Designing an antibody Fv against the flagellar secretion chaperone FliS

The starting design is an antibody Fv that sits against a largely helical surface of FliS, a flagellar secretion chaperone from Betaproteobacteria. All structures and binding effects here are predicted by a model, and none is an experimental result.

Target sequence: MFTTTLQPIEQYRQVGTATAVSQADPHRLVSLLFDGAIAAVLQARHAVLTGDIATKAAMVSKAMRIIDEGLKASLESRGDPALEENLRSLYEHMVSRLFIANLHNSEVPLTEVARLLGDLRSAWAQIAPKQEAAHADLHA

Starting design: VH: QVQLVQSGAEVKKPGASVKVSCKAFGYQFTLYETHWVRQAPGQGLEWVGWILPLVDINNYAQKFQGRVTMTRDTSISTAYMELSRLRSDDTAVYYCARSAEYDDPFDIWGQGTMVTVSS VL: DIQMTQSPSSVSASVGDRVTIACRASESIGNNLNWYQQRPGKAPQLLIVAASNLNSGVPSRFSGSGSGTDFTLTINSLQPEDFATYYCQQYDLFQYTFGGGTKLEIK

The predicted pose of the binder on its target:
Amino acid sequence: MFTTTLQPIEQYRQVGTATAVSQADPHRLVSLLFDGAIAAVLQARHAVLTGDIATKAAMVSKAMRIIDEGLKASLESRGDPALEENLRSLYEHMVSRLFIANLHNSEVPLTEVARLLGDLRSAWAQIAPKQEAAHADLHA
Amino acid sequence: QVQLVQSGAEVKKPGASVKVSCKAFGYQFTLYETHWVRQAPGQGLEWVGWILPLVDINNYAQKFQGRVTMTRDTSISTAYMELSRLRSDDTAVYYCARSAEYDDPFDIWGQGTMVTVSS
Amino acid sequence: DIQMTQSPSSVSASVGDRVTIACRASESIGNNLNWYQQRPGKAPQLLIVAASNLNSGVPSRFSGSGSGTDFTLTINSLQPEDFATYYCQQYDLFQYTFGGGTKLEIK
Repeated sequence: MFTTTLQPIEQYRQVGTATAVSQADPHRLVSLLFDGAIAAVLQARHAVLTGDIATKAAMVSKAMRIIDEGLKASLESRGDPALEENLRSLYEHMVSRLFIANLHNSEVPLTEVARLLGDLRSAWAQIAPKQEAAHADLHA
Repeated sequence: QVQLVQSGAEVKKPGASVKVSCKAFGYQFTLYETHWVRQAPGQGLEWVGWILPLVDINNYAQKFQGRVTMTRDTSISTAYMELSRLRSDDTAVYYCARSAEYDDPFDIWGQGTMVTVSS
Repeated sequence: DIQMTQSPSSVSASVGDRVTIACRASESIGNNLNWYQQRPGKAPQLLIVAASNLNSGVPSRFSGSGSGTDFTLTINSLQPEDFATYYCQQYDLFQYTFGGGTKLEIK
């Protein structure tokens, strides 16, 4: 179960004392899904440009699953249902563009999706309370 | 104790491949990025790439595209870096390092693995 | 590709001295710059995060400053354990670049 909660210091403290995946900071899990999706799209783009059809298909499929099963599934409204609806539509657009890139063996939609994911990742990082605290918490 | 422990030194001929391992202790390996950084003798640090075990995805520095493969075995909390078609200028110490996510620093480093490529 | 240039490549100094090390990016990177210390024969260790934030346990004699393209690391009142090589590091969309390093030697 994913939540897009912008949880404060309690979840941060709990990450430092617990290591189970089910107890991981929801904000950080979404960050990792962005990282994974962006990397998959960039690898698919490289595969298109070098003629590696098998890798392109595998990486597009992985990107689509991360977006559909991870990022889209993690959406939760906290009093801004319009934002949630906009993000859902944007994720669905990205999946459609990835499907087109795979079908036509085209890097242009991959470049578009990589840019969109990067923008979202950057905005997601700005919502989080903090990067220094996360480093400190992970030293046992 | 949080730490990364790497496999031992390797000596290879030009054209061969090398596979270096990096075992994680004291943290949930799947929830962190694992990066690889190399350092040729007397030279600076050079980023090679990373792997995210959570979704089994990686990204490589452009210089190494086509020669490097990064994999993991989550059952033993171990990351691997394989470098193929080795050349003498691949002689370096290869470090693994951890980061929590994108744009986080590398906070825990392995001890390094010397790879020597000579004829 | 963003290139990172460190200067000087080496510096000799005495215990108690103040040393400043520069790092320049080929294009603006905001504050997306970290500093690492590498003692001889050891792996690098994180020193400064996001241009100016000291990592936990780093002595207050270390400080970082800068943004955009020009960054500095300053060590006030140099100690014997500070003789090491220092690297800046930037990050940009899953690509990471280190500076060439600055070796700090005892005079």

Residues are numbered sequentially along each chain, without an antibody numbering scheme. The heavy-chain CDR-H2 loop lies across target Leu32, Gly36, Ala39 and Ala40 and reaches Gln43, Met59, Lys62 and Ile66. CDR-H1 and CDR-H3 gather around target Arg28 and Asp35, while the light-chain CDR-L3 loop meets target Asp35 and Ile38.

1. What happens when heavy-chain Y32A and N58T are made together? Computed binding goes down. In the starting design, heavy-chain Tyr32 rests against target Arg28, and heavy-chain Asn58 has a backbone hydrogen bond with target Gln43. The variant cannot be placed reliably on FliS, so its contacts are unknown, and neither change can be blamed alone.

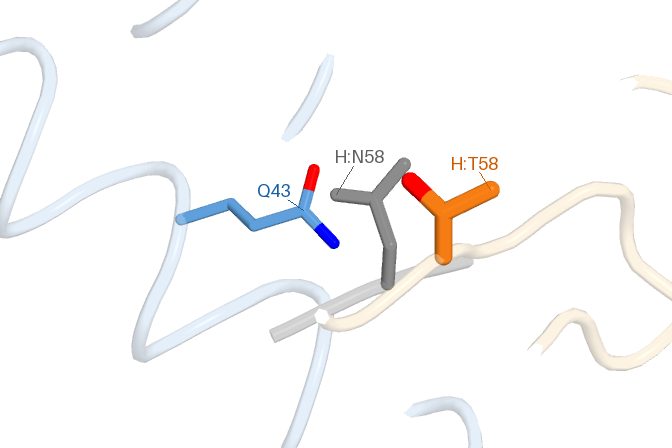
Heavy-chain N58T beside target Gln43, with the old side chain in gray, the new one in orange and the target in blue. Here and below, any dashes link polar atoms that lie close in one sampled model; the text goes by what most predictions agree on, which may be fewer bonds.

2. What if heavy-chain N58T is paired with heavy-chain I57L instead? Computed binding falls below that of the starting design. Heavy-chain Ile57 covers a patch formed by target Gly36, Ala39, Ala40, Met59 and Lys62, next to the bond with Gln43. With two neighbors altered and no dependable structure, the cause stays open.

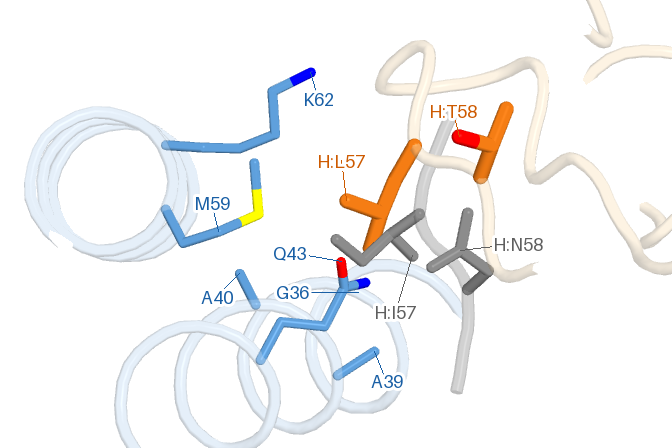
Heavy-chain I57L and N58T, with target Gly36, Ala39, Ala40, Gln43, Met59 and Lys62.

3. How does heavy-chain I57L fare alone? Computed binding goes down sharply. Leucine is as large as isoleucine and similarly hydrophobic, but branches farther from the backbone. That shape may suit the patch around target Gly36 poorly in this setting, although the variant's placement is too uncertain to tell.

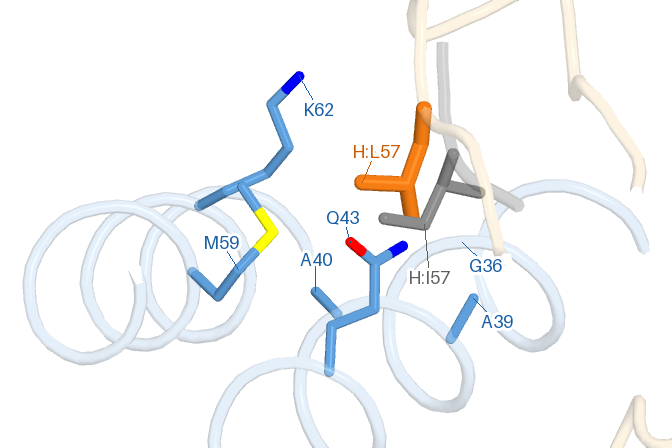
Heavy-chain I57L among target Gly36, Ala39, Ala40, Met59 and Lys62.

4. What comes of combining heavy-chain Y32T with light-chain N53F? Computed binding drops a long way. The first change removes the ring that lies against target Arg28, and the second alters a CDR-L2 residue with no consistent target contact. No trustworthy pose emerges, and the two effects cannot be separated. The starting design remains the best design so far.

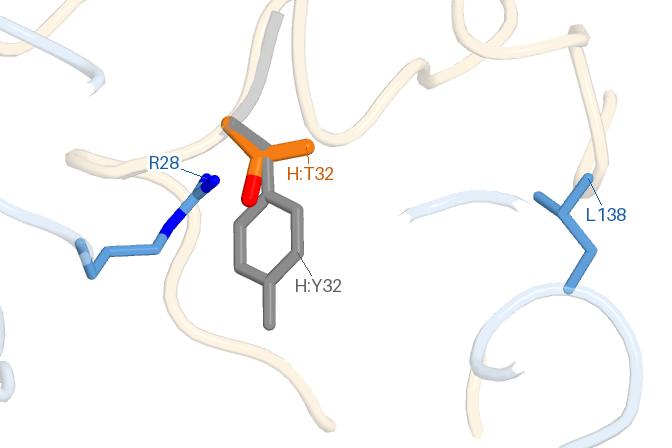
Heavy-chain Y32T, with target Arg28 and Leu138.

5. What does light-chain F94Y do? Computed binding goes up greatly, and the change is carried forward. Phenylalanine lies against target Asp35 and Ile38. Tyrosine keeps both contacts and adds a hydrogen bond to Asp35, and a hydroxyl that can pair with this carboxylate probably explains part of the gain. The Fv also shifts, and heavy-chain Asp103 forms a salt bridge with target Arg121.

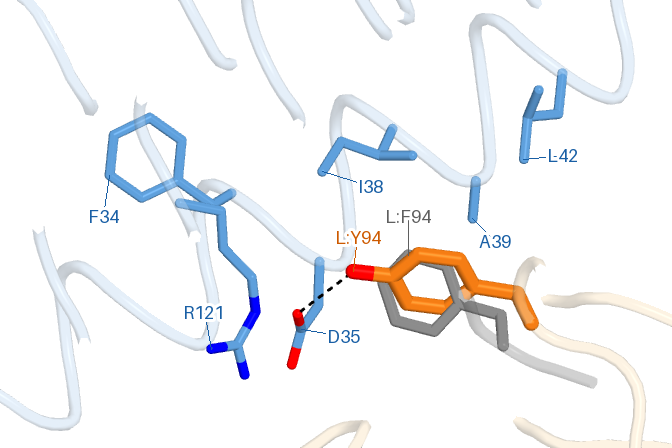
Light-chain F94Y, with target Asp35, Ile38, Ala39, Leu42 and Arg121.

6. With light-chain Tyr94 in place, what is the effect of heavy-chain I57L? Computed binding goes down, so isoleucine stays. Here heavy-chain Ile57 touches target Gly36 and Lys62, while leucine also reaches Ala39, Ala40 and Met59. The contacts do not explain the loss: touching more of the target need not improve a design.

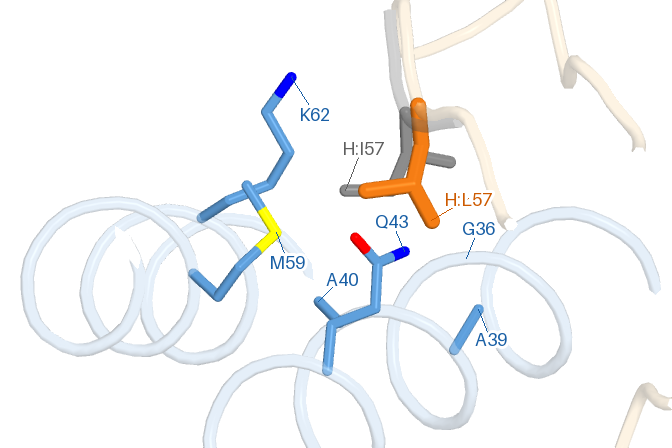
Heavy-chain I57L facing target Gly36, Ala39, Ala40, Met59 and Lys62.

7. How does the design respond to heavy-chain N58Q? Computed binding stays about level, and the change is not kept. Both asparagine and the longer glutamine have the backbone hydrogen bond with target Gln43. A bond made through the backbone can plausibly tolerate such a modest difference in side chain.

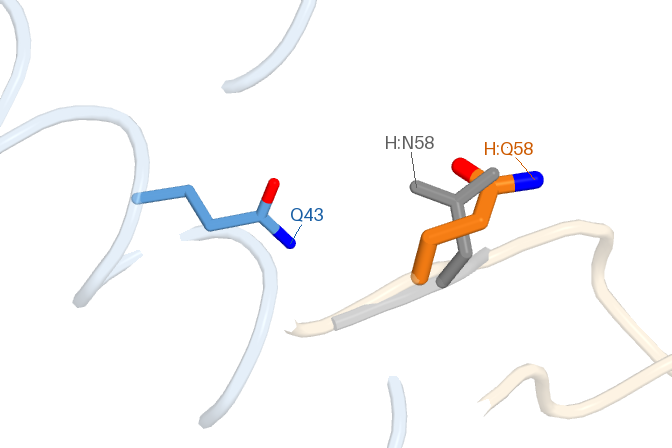
Heavy-chain N58Q next to target Gln43.

8. What follows from heavy-chain L31E and E33F together? Computed binding goes up, and both changes join the best design so far. Heavy-chain Leu31 touches target Ala24 and Leu29 and has a backbone hydrogen bond with Arg28. Glutamate gives up only the Leu29 contact, adding a salt bridge to Arg28 and a hydrogen bond to the Ala24 backbone. Heavy-chain Glu33 holds a negative charge near the equally negative target Asp35, whereas phenylalanine rests against that residue, presumably relieving the repulsion. As the pose adjusts, heavy-chain Tyr102 trades its backbone hydrogen bond with target Asp35 for packing, and heavy-chain Asp103 loses its bridge to target Arg121. Either change, or both, could account for the gain.

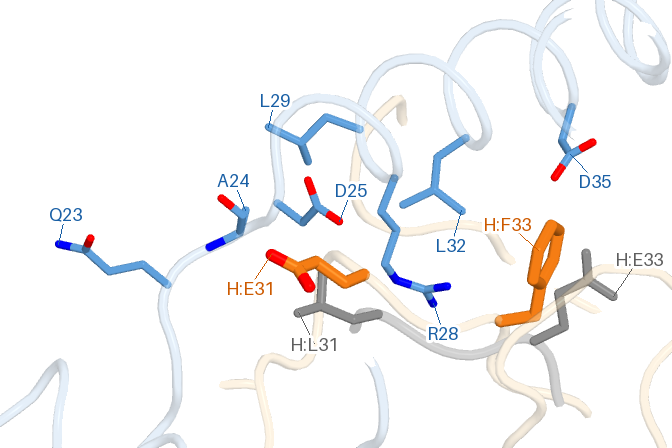
Heavy-chain L31E and E33F, with target Ala24, Arg28, Leu29, Leu32 and Asp35.

9. What if heavy-chain E31K reverses that residue's charge? Computed binding goes down, and glutamate is retained. Lysine keeps the backbone hydrogen bond with target Arg28 and touches Leu29, but loses the salt bridge and the contacts with Ala24. A positive side chain is probably a poorer neighbor for the arginine.

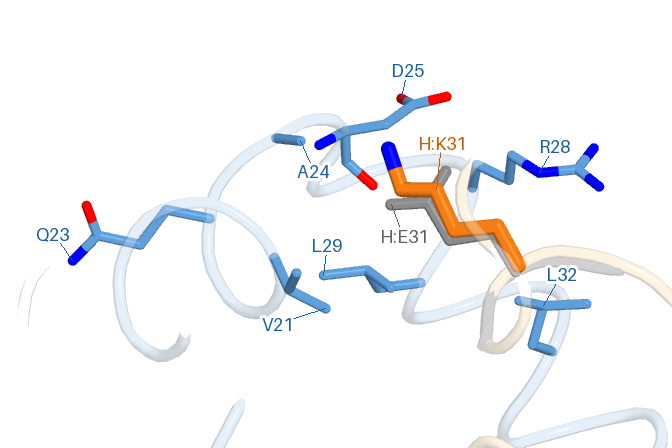
Heavy-chain E31K near target Ala24, Asp25, Arg28 and Leu29.

10. What does heavy-chain Y32A do by itself? Computed binding is essentially unchanged, and tyrosine stays. In the best design so far, its ring only grazes target Arg28, and alanine is just as loosely in touch with Arg28 and Leu32. The pose moves and heavy-chain Glu31 loses its salt bridge to target Arg28, which suggests that neither the ring nor that bridge is essential here.

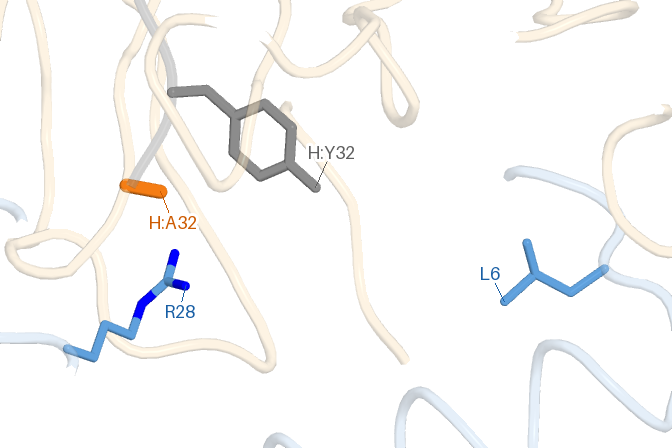
Heavy-chain Y32A, with target Leu6 and Arg28.

11. How does heavy-chain I57L behave alongside heavy-chain Glu31 and Phe33? Computed binding rises, and leucine is carried forward. Isoleucine here contacts target Gly36, Lys62 and Ile66, while leucine covers Gly36, Ala39, Ala40 and Met59, a nonpolar patch whose small residues leave room for it. Backbone hydrogen bonds form from heavy-chain Val55 to target Lys62 and from heavy-chain Tyr102 to target Asp35, and heavy-chain Asp103 regains its bridge to target Arg121. Packing is lost between heavy-chain Leu52 and target Leu32, and between Tyr102 and Asp35. Since the same change lowers computed binding in variants 3 and 6, its value seems to depend on how the other loops seat the Fv.

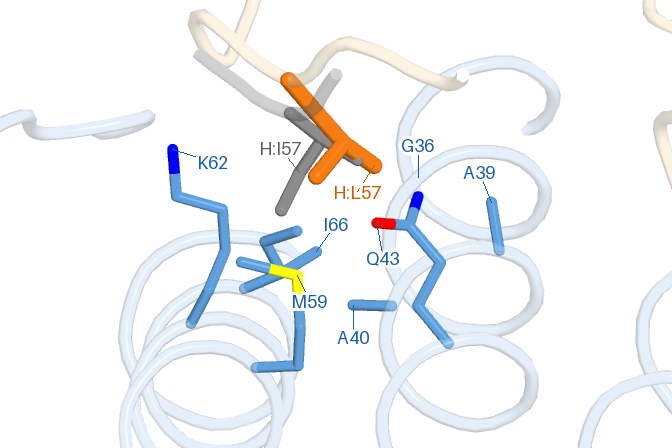
Heavy-chain I57L, with target Gly36, Ala39, Ala40, Met59, Lys62 and Ile66.

12. What is the result of heavy-chain W50V? Computed binding falls steeply, so tryptophan remains. Its broad ring system lies against target Ala39, and valine is probably too short to fill that space. The variant has no reliable pose in which to check this.

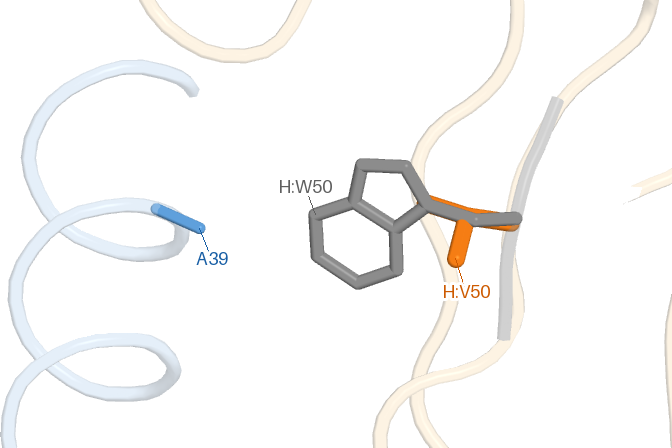
Heavy-chain W50V near target Ala39, with the variant laid onto the earlier design's pose.

13. What happens with heavy-chain E101D? Computed binding holds roughly steady, and the change is left behind. Glutamate forms salt bridges with target Arg28 and Arg121. The shorter aspartate keeps only the latter and sits near the like charge of target Asp35. Heavy-chain Tyr102 also loses its backbone bond to Asp35, and light-chain Tyr94 its contact with target Ala39. These differences look unfavorable, so they do not account for the even result.

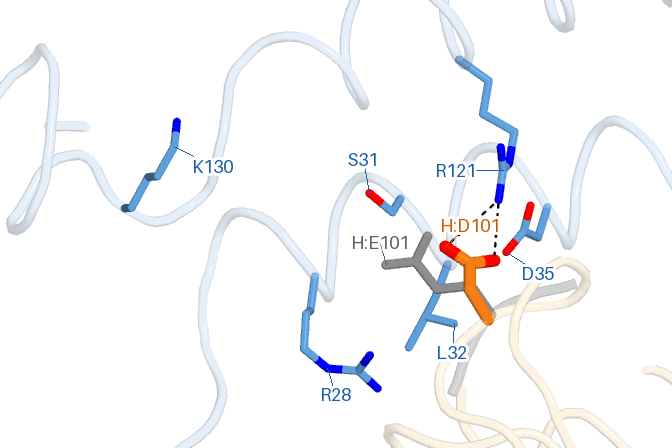
Heavy-chain E101D, with target Arg28, Asp35 and Arg121.

14. How does heavy-chain V55S turn out? Computed binding goes down by a wide margin, and valine is kept. It nestles against target Phe2 and Ile66 and has a backbone hydrogen bond with Lys62. Small, polar serine likely makes a poor partner for the two hydrophobic residues, though its own contacts cannot be predicted with confidence.

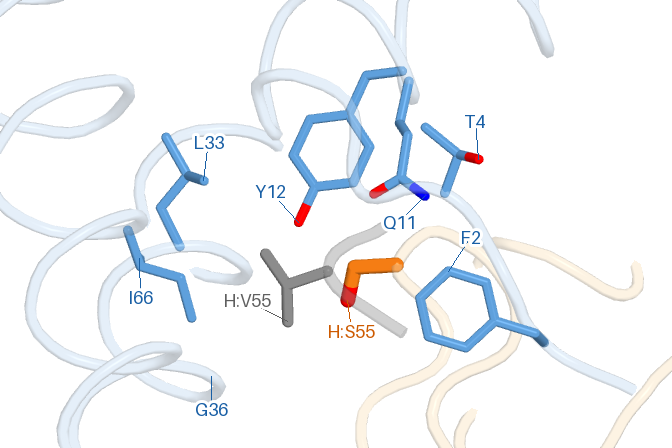
Heavy-chain V55S, with target Phe2, Leu33, Gly36 and Ile66.

15. What about heavy-chain E31V? Computed binding goes down. In the best design so far, heavy-chain Glu31 touches target Ala24 and Leu29 and has the backbone bond with Arg28, but no salt bridge. Valine keeps that bond and leans on target Leu32 instead. The Fv shifts, bringing heavy-chain Asn59 against target Gln43 and heavy-chain Tyr102 against Asp35. In exchange, Asp35 loses its packing with heavy-chain Phe33 and its backbone bond with Tyr102, and heavy-chain Asp103 parts from target Arg121. The cost may lie in this wider rearrangement.

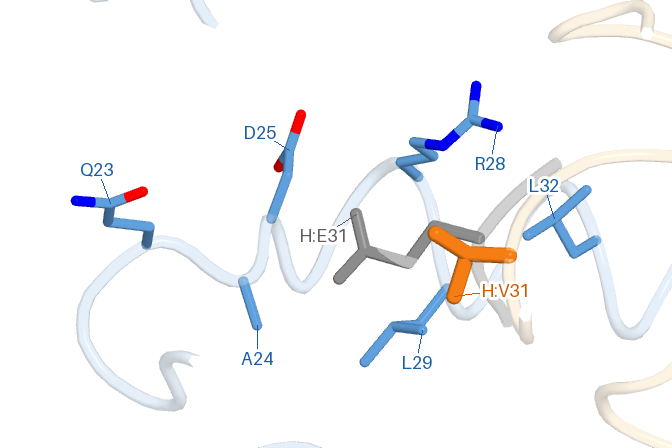
Heavy-chain E31V, with target Ala24, Arg28, Leu29 and Leu32.

16. Where does heavy-chain E31I lead? Computed binding declines, and glutamate stays. Isoleucine keeps the backbone bond and touches target Ala24, Arg28 and Leu32, but no longer Leu29. The pose moves again: heavy-chain Phe33 leaves target Asp35, heavy-chain Tyr102 swaps its backbone bond there for packing, and heavy-chain Asp103 loses target Arg121. Branched hydrophobic residues at this position appear to seat the Fv less favorably.

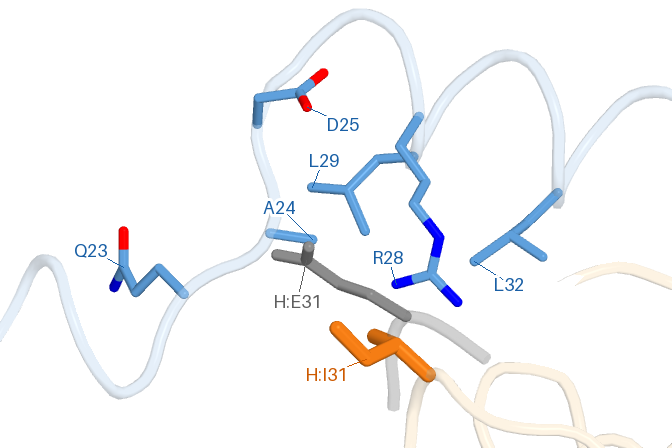
Heavy-chain E31I beside target Ala24, Arg28, Leu29 and Leu32.

The best design overall is variant 11, which carries heavy-chain L31E, E33F and I57L together with light-chain F94Y. Its computed binding is far above that of the starting design, and its interface is predicted with confidence.

Final design: VH: QVQLVQSGAEVKKPGASVKVSCKAFGYQFTEYFTHWVRQAPGQGLEWVGWILPLVDLNNYAQKFQGRVTMTRDTSISTAYMELSRLRSDDTAVYYCARSAEYDDPFDIWGQGTMVTVSS VL: DIQMTQSPSSVSASVGDRVTIACRASESIGNNLNWYQQRPGKAPQLLIVAASNLNSGVPSRFSGSGSGTDFTLTINSLQPEDFATYYCQQYDLYQYTFGGGTKLEIK

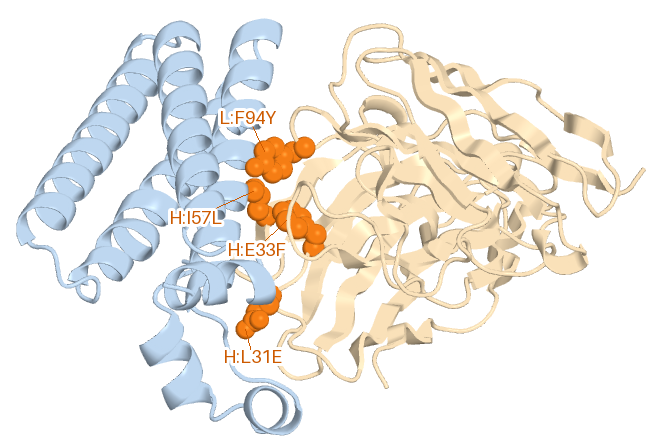
The whole final complex, with the target in pale blue, the binder in pale orange and the side chains that differ from the start as orange spheres.

Around target Asp35, the predictions favor uncharged aromatic residues. The clearest case is light-chain Tyr94, which hydrogen bonds to the acid and lies against target Ile38, Ala39 and Leu42. Heavy-chain Phe33 covers target Leu32 and Asp35, though its benefit is seen only together with heavy-chain Glu31. Near the target's arginines, the favored design is acidic: glutamate outperforms lysine, valine and isoleucine at heavy-chain position 31, heavy-chain Glu101 pairs with target Arg28 and Arg121, and heavy-chain Asp103 pairs with Arg121.

In CDR-H2, the predictions favor hydrophobic side chains: heavy-chain Trp50 on target Ala39, heavy-chain Val55 against target Phe2 and Ile66, and heavy-chain Leu57 over the patch around target Gly36. Leucine is preferred to isoleucine there only once the other retained changes are present. Backbone hydrogen bonds to target Arg28, Asp35, Gln43 and Lys62 complete the interface. On the heavy chain, Y32A, N58Q and E101D are each tolerated in the setting tested, while the changes to avoid are shrinking Trp50, making Val55 small and polar, and putting a positive or branched hydrophobic residue at position 31.